Researcher: The target is the catalytic subunit of bacterial molybdopterin synthase, which helps make the molybdenum cofactor.

Target sequence: MSMRVDQGPLVTADIIAPLDNDRCGALLVFEGRVRNHNEGRDVLGLEYEVYVPLAVKEGQVIIDEARQRWPVGGIACVHASGKLDIGDIAVVVAVASAHRDAGFAACRYVIDEIKARLPIWKRERYASGETEWVNCQKPVRG

Starting minibinder, 64 residues: DEEDEDDEENEAKLRKAIMLLKLYERHFGEPDEEMIEAVKELMPKKDYKKLIKELKKRADEKMR

Predicted structure:
Amino acid sequence: MSMRVDQGPLVTADIIAPLDNDRCGALLVFEGRVRNHNEGRDVLGLEYEVYVPLAVKEGQVIIDEARQRWPVGGIACVHASGKLDIGDIAVVVAVASAHRDAGFAACRYVIDEIKARLPIWKRERYASGETEWVNCQKPVRG
Amino acid sequence: DEEDEDDEENEAKLRKAIMLLKLYERHFGEPDEEMIEAVKELMPKKDYKKLIKELKKRADEKMR
């Protein structure tokens, strides 16, 4: 299984379906969801900016590291990009494993390393109406 | 807007720019045009080449 970046909110069922493995009695799933507050401010939503080629490459390295350390059947990791609302799923790490101890360890490792190493940024939009625009459009120049 | 001096937001953007460049070098080598534009977007309107060179110099002096 591989590291992916999908636009928009994630659907865990779609991510874990390809991970179905009759030889693995455990499926460990971590979901990171958009919270309704940050640093004491109410959050209305957020946008994830992801440098996709780097995120995929580094994420795959992390998955490979986890598979070298623990005997798991498969690992999927998907991070969302773009605009998300409160409660949307922003990241999923799923591990199919024959034994739960290895599955928990691998799942924990992957999510911790993803958060530490991947080039993913978020911008939060607050109830105060404060917004920060980032123009991805090219400037109009002669 | 004179916020291209060192403040909290600019420092965070600089750290992310360095992270991006280090990751890119690890996986792809020299930055392509798309990566250069992404780094420029993170930085204040200062010359990003000068700032990146300075930060790489400081990182090397601190043993990576």

Where does it sit?

Modeller: Its first helix lies across the target's helical L54, K57, E58 and R117, loop residues Y51, L118 and P119, and W121 on a strand. Every structure and verdict here is a model's prediction, with nothing measured in a lab.

Researcher: Take R26->M in the binder's first helix, with M35->Y and A38->W in its second.

Modeller: By the score, this mutant is level with the parent sequence, which stays. Y35 meets target Y51 and L54, and W38 reaches E49, P119, I120 and W121. But the pose shifts, and the binder loses R26's salt bridge to E58 and K16's contact with W121. Gains and losses may cancel.

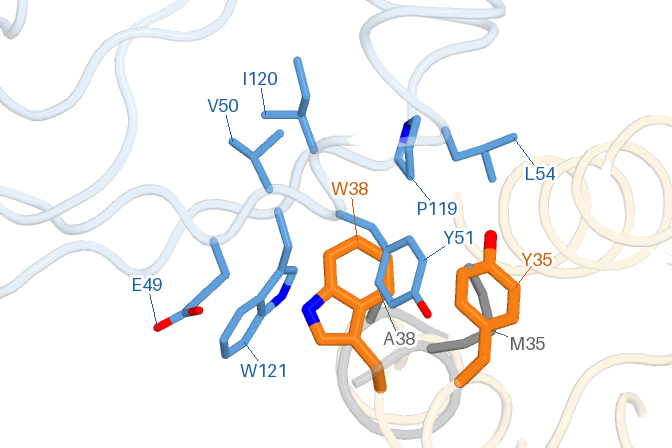
A38->W and M35->Y near target Y51, L54 and W121, with old side chains gray, new ones orange and target residues blue. Each close-up shows one of several predicted models, with close polar atoms joined by dashes; the text counts only contacts that most of the models share.

Researcher: What about K16->L, L23->F, R26->N and E41->Y?

Modeller: The model rates that less likely to bind and cannot place it reliably. In the parent sequence, binder K16 rests on target W121, L23 fits among L54, E58 and P119, and R26 pairs with E58. E41, in the second helix, has no steady partner. No single edit can be blamed.

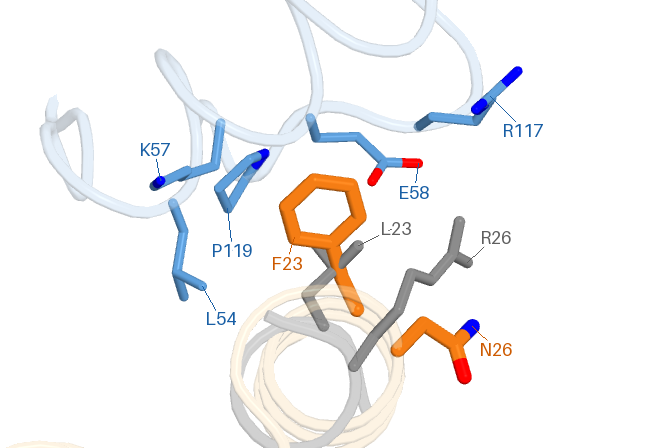
L23->F and R26->N overlaid on the earlier pose, near target L54, E58 and R117.

Researcher: And L23->A, R26->E and F28->L, all in the first helix?

Modeller: Inferior by the score, with no dependable pose. Alanine would leave a gap at 23, glutamate would face the target's negative E58, and leucine offers less than F28's ring to target L54 and K57.

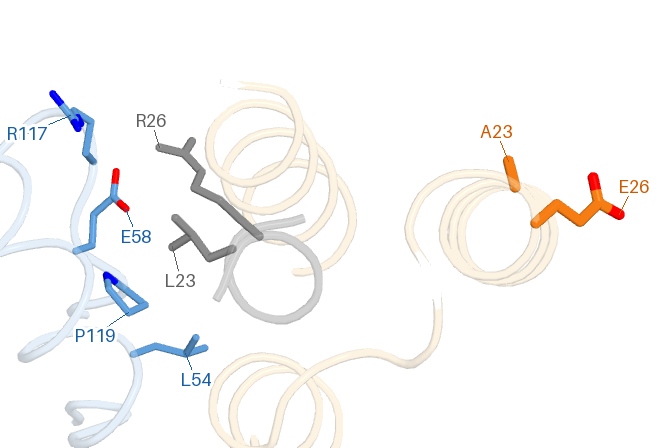
L23->A and R26->E overlaid on the earlier pose, near target L54, E58 and P119.

Researcher: How do L20->D and F28->E fare?

Modeller: Binding is less likely, by the model, and the placement is uncertain. Binder L20 normally lies against target Y51 and W121. Both edits put charges into hydrophobic contacts, where shedding water is probably costly.

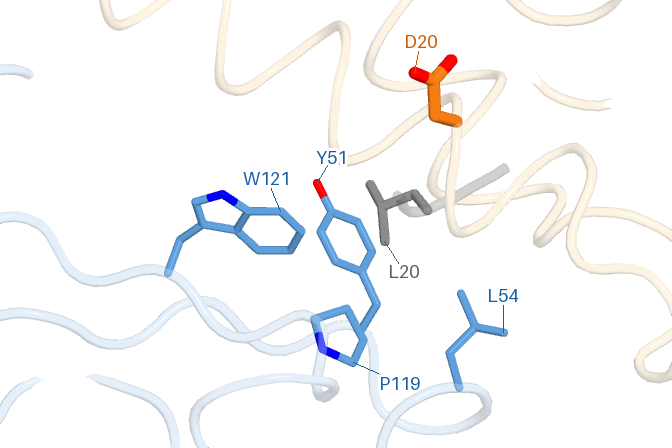
L20->D overlaid on the earlier pose, near target Y51 and W121.

Researcher: Suppose the edits are L20->H, L23->Y and F28->M.

Modeller: The score marks that inferior, and no trustworthy complex emerges. The binder's leucines give way to more polar rings, and F28 to a flexible chain, which may spoil the fit around target Y51, L54 and P119.

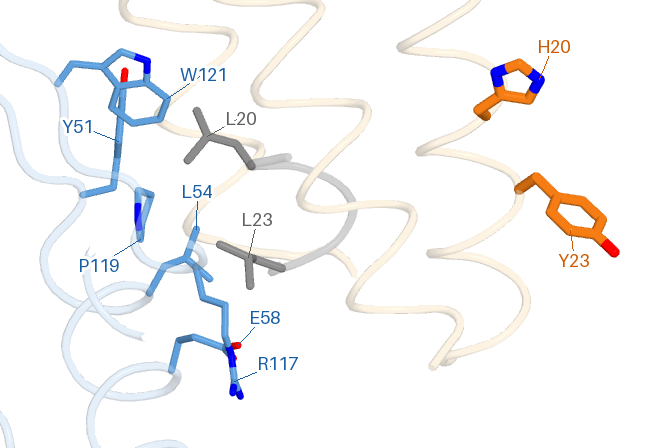
L23->Y and L20->H overlaid on the earlier pose, near target Y51, L54 and P119.

Researcher: Consider K16->R, E37->A and K56->M, one in each helix.

Modeller: This mutant is far more likely to bind, by the model, and becomes the parent sequence. Where K16 only leaned on target W121, R16 also forms a salt bridge with E49 and both hydrogen-bonds to and lies against Y51. Arginine's broad, charged tip suits an acid flanked by aromatic rings.

M56 settles onto target Y51 and P53, where lysine had no lasting contact, and its third-helix neighbours I52 and A59 join in. Position 37 stays off the interface. R16 and M56 plausibly share the credit, though neither is isolated here.

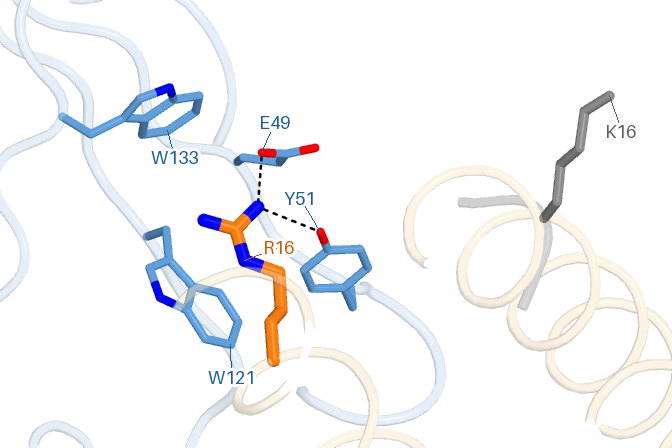
K16->R beside target E49, Y51 and W121, with the old binder laid onto the new pose.

Researcher: What follows from R15->M, R16->S, M19->Y and L23->P?

Modeller: A far inferior score, and no credible pose. Binder R15 has no regular partner, but serine is too short for R16's contacts, tyrosine changes the shape M19 presents to target P119 and W121, and proline probably disrupts the first helix.

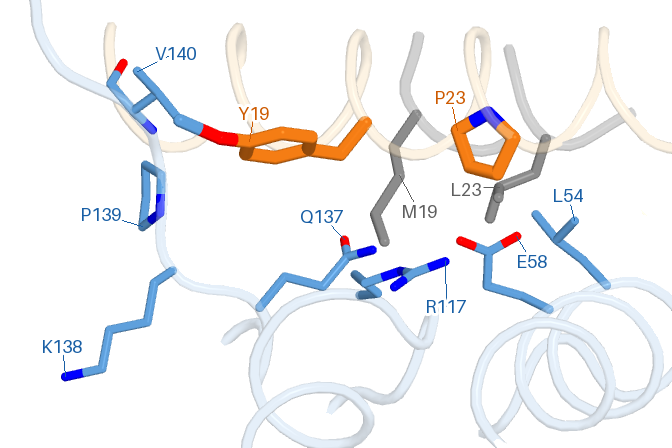
M19->Y and L23->P near target L54, E58 and R117.

Researcher: Then A12->H, M19->H and E54->A in the binder?

Modeller: Much less likely to bind, says the model, which finds no firm placement. Of these, only M19 holds steady contacts in the parent sequence, so a polar ring against target P119 and W121 is the likeliest suspect.

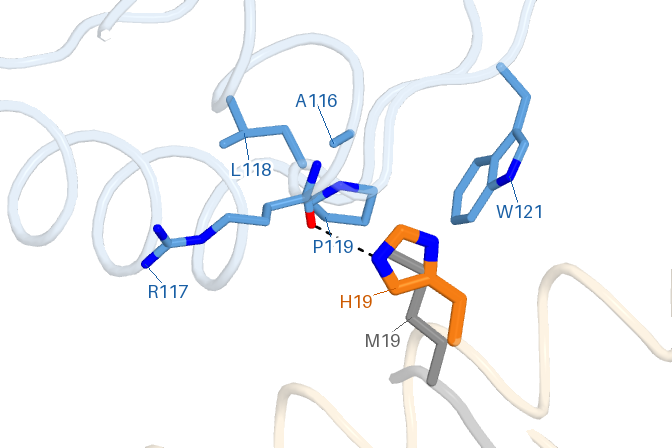
M19->H near target L118, P119 and W121.

Researcher: How about L23->D, R26->I, H27->R and D60->E?

Modeller: By the score it is greatly inferior, and its pose is unresolved. Aspartate would bring a negative charge beside target E58. Binder H27 hydrogen-bonds to E58 and rests on K57, which could repel an arginine. R26's bridge goes too, while third-helix D60 only grazes target P53.

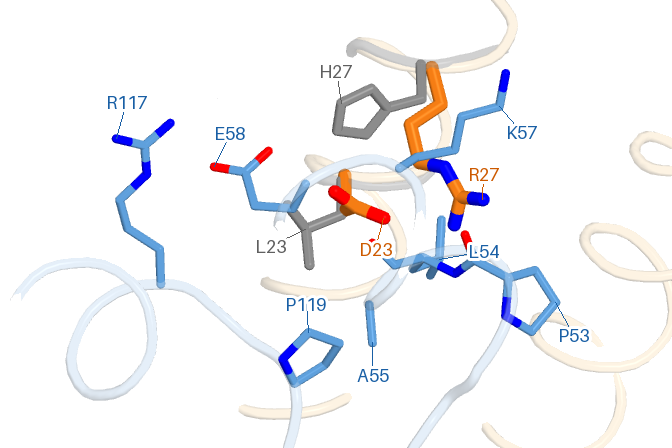
L23->D and H27->R overlaid on the earlier pose, near target L54, K57 and E58.

Researcher: What do L20->W and F28->W do?

Modeller: They make binding far less likely, by the model, leaving no convincing arrangement. Binder L20 now nestles among target Y51, L54 and P119, with F28 on L54 and K57. Tryptophan is hydrophobic too, but may be too bulky at one or both spots.

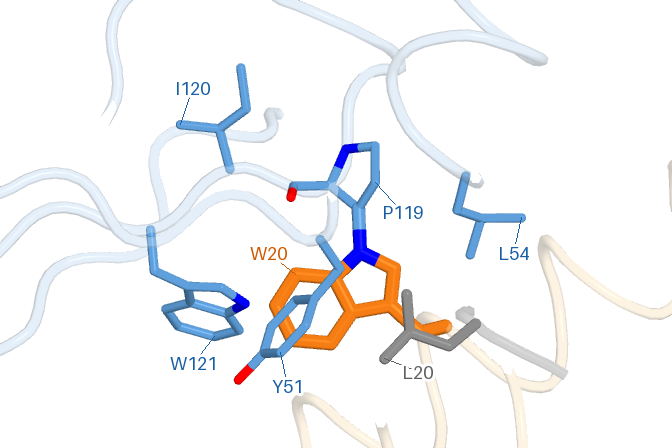
L20->W near target Y51, L54 and P119.

Researcher: And K13->Y with K22->A?

Modeller: That mutant is superior by the score and takes over as the parent sequence. Neither first-helix position touches the target consistently, before or after, so the contacts don't explain the gain.

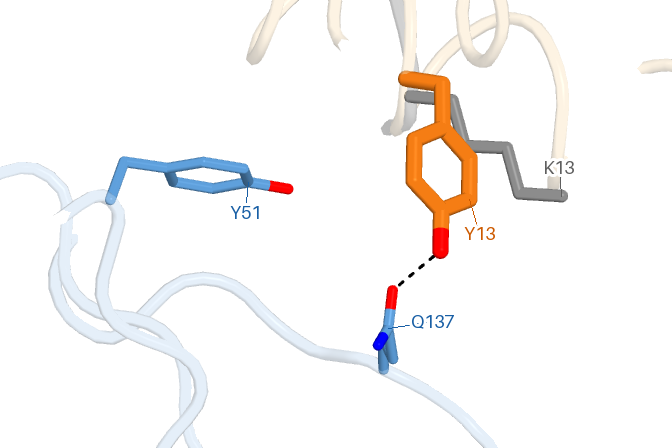
K13->Y with target Y51 and Q137.

Researcher: Take L23->I, R26->M, F28->L and M63->I.

Modeller: The model finds it much less likely to bind, with no assured pose. Binder M63, in the third helix, covers target P53 and K57. The swaps at 23, 28 and 63 look conservative, but altered branching and reach may matter around target L54 and K57. R26's bridge is also removed.

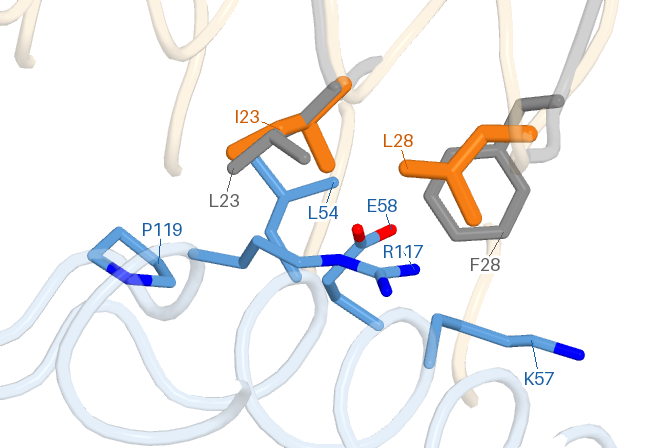
L23->I and F28->L overlaid on the earlier pose, near target L54, K57 and P119.

Researcher: What about R16->L alone?

Modeller: Far inferior by the score, and the model can no longer seat the binder with confidence. Leucine can neither pair with target E49 nor hydrogen-bond to Y51. This isolates position 16, and suggests that hydrophobic contact with Y51 and W121 cannot replace arginine's reach and polar tip.

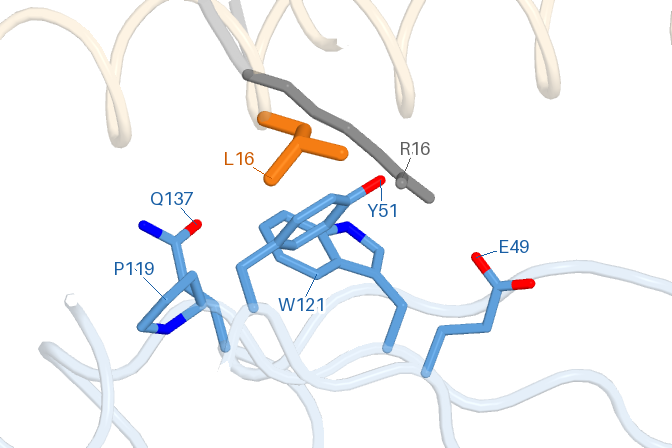
R16->L near target E49, Y51 and W121.

Researcher: And Y24->T, in the same helix?

Modeller: It is less likely to bind, by the model. Either side chain only brushes target L54, but binder M56 loses its own contact with L54. The tyrosine may help position the third helix.

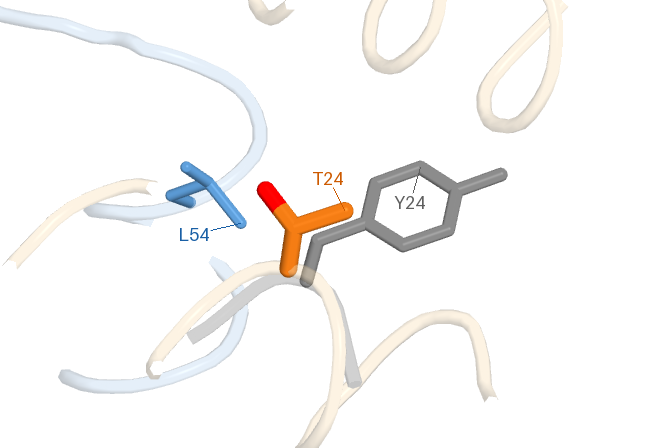
Y24->T beside target L54.

Researcher: How does a mutant with Y13->L, M19->K, L23->F and M56->L compare?

Modeller: Its score is far inferior, with the docking left in doubt. Binder Y13 has no stable partner, but lysine puts a charge where M19 meets target L118, P119 and W121. Phenylalanine may crowd position 23, and leucine may fit Y51 and L54 less well than M56.

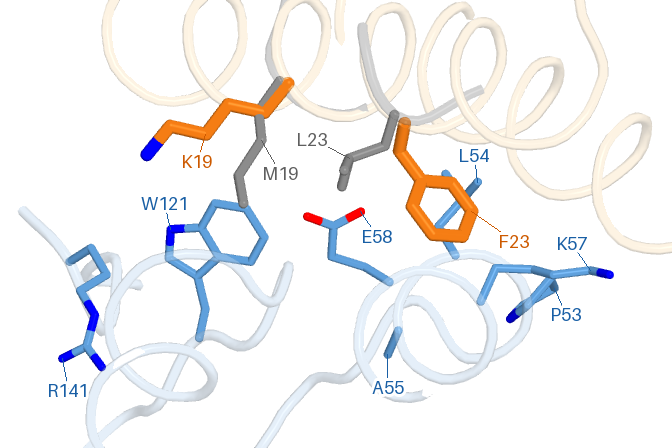
M19->K and L23->F overlaid on the earlier pose, near target L54, E58 and W121.

Researcher: What of R16->L, L23->W and H27->M together?

Modeller: Binding becomes much less likely, by the model, and no reliable pose appears. Losing R16's hold on target E49 and Y51 was enough by itself, so this says little about tryptophan's bulk or the loss of H27's hydrogen bond to E58.

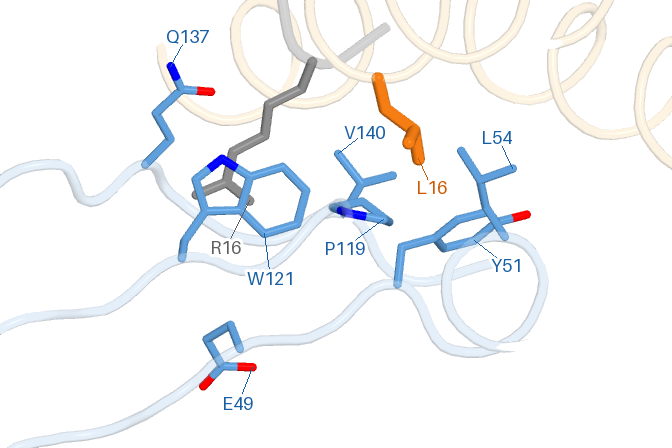
R16->L near target E49, Y51 and W121.

Researcher: Suppose R16->F, R26->Y, H27->D and M63->L.

Modeller: The score puts it far below the parent sequence, with no settled placement. Phenylalanine lacks R16's polar contacts, tyrosine drops R26's bridge, aspartate would face target E58, and leucine reshapes the contact with P53 and K57. Any could contribute.

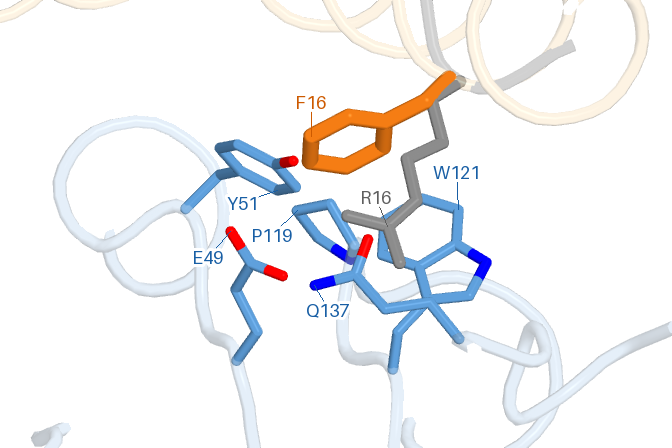
R16->F overlaid on the earlier pose, near target E49, Y51 and W121.

Researcher: What does R26->M do on its own?

Modeller: By the model it is more likely to bind, and it becomes the parent sequence. Binder M26 only skims target E58, giving up the salt bridge but also removing a positive charge near target R117. Relief of that repulsion may outweigh the lost bridge.

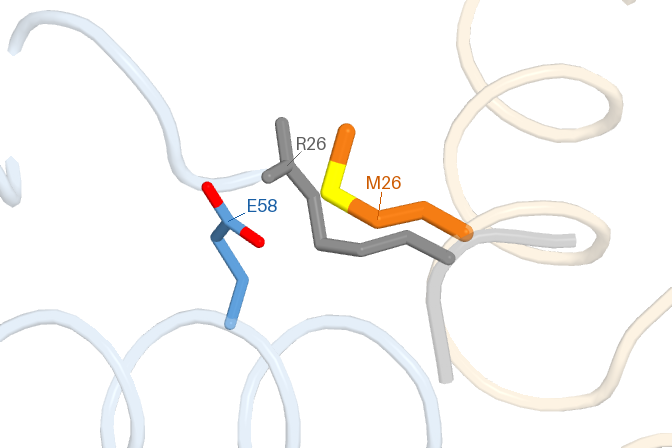
R26->M beside target E58.

Researcher: And D1->S, D6->T, A12->H and M26->R?

Modeller: This mutant is superior by the score and is carried forward. Binder H12 lays its ring against target W121 and W133, where alanine made no steady contact. R26 regains both the E58 bridge and the like-charged neighbour R117. S1, at the chain's tip, and first-helix T6 stay clear of the target, as the aspartates did.

H12 is the plausible source of the gain, though it isn't isolated. Its earlier poor showing came alongside M19->H and E54->A.

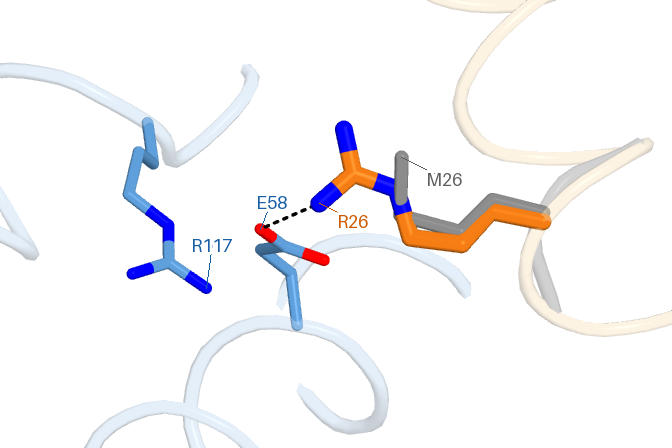
M26->R beside target E58 and R117.

Researcher: Which design is best overall?

Modeller: That last mutant, far superior to the start by the score, with a confidently predicted interface. It keeps D1->S, D6->T, A12->H, K13->Y, K16->R, K22->A, E37->A and K56->M.

Final sequence: SEEDETDEENEHYLRRAIMLLALYERHFGEPDEEMIAAVKELMPKKDYKKLIKELMKRADEKMR

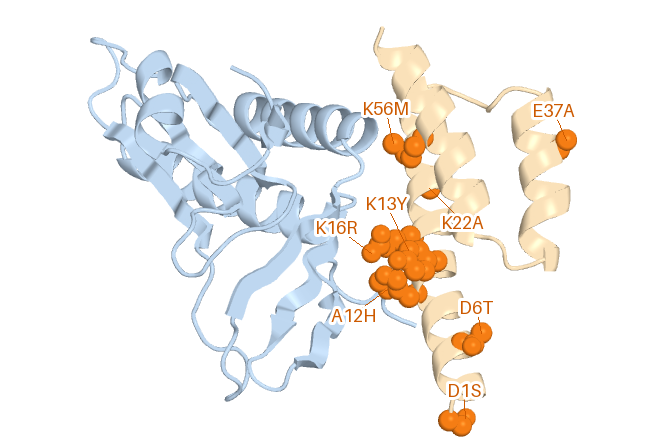
The final complex, with the target pale blue, the binder pale orange and side chains that differ from the start as orange spheres.

Researcher: So what does this target want from a binder?

Modeller: The predictions favor arginine at binder position 16, engaging target E49, Y51 and W121, with H12 nearby on W121 and W133. They favor a hydrophobic strip of M19, L20, L23 and F28 across target P119, Y51 and L54, and H27 hydrogen-bonding to E58. From the third helix, M56 and M63 cover the area around target P53, with Y24 perhaps giving support. Position 26 accepts methionine or arginine, so its salt bridge appears optional.

They disfavor leucine at 16 and threonine at 24. Charges, extra bulk and even modest reshaping in the hydrophobic strip also look best avoided, although that evidence comes from combined edits.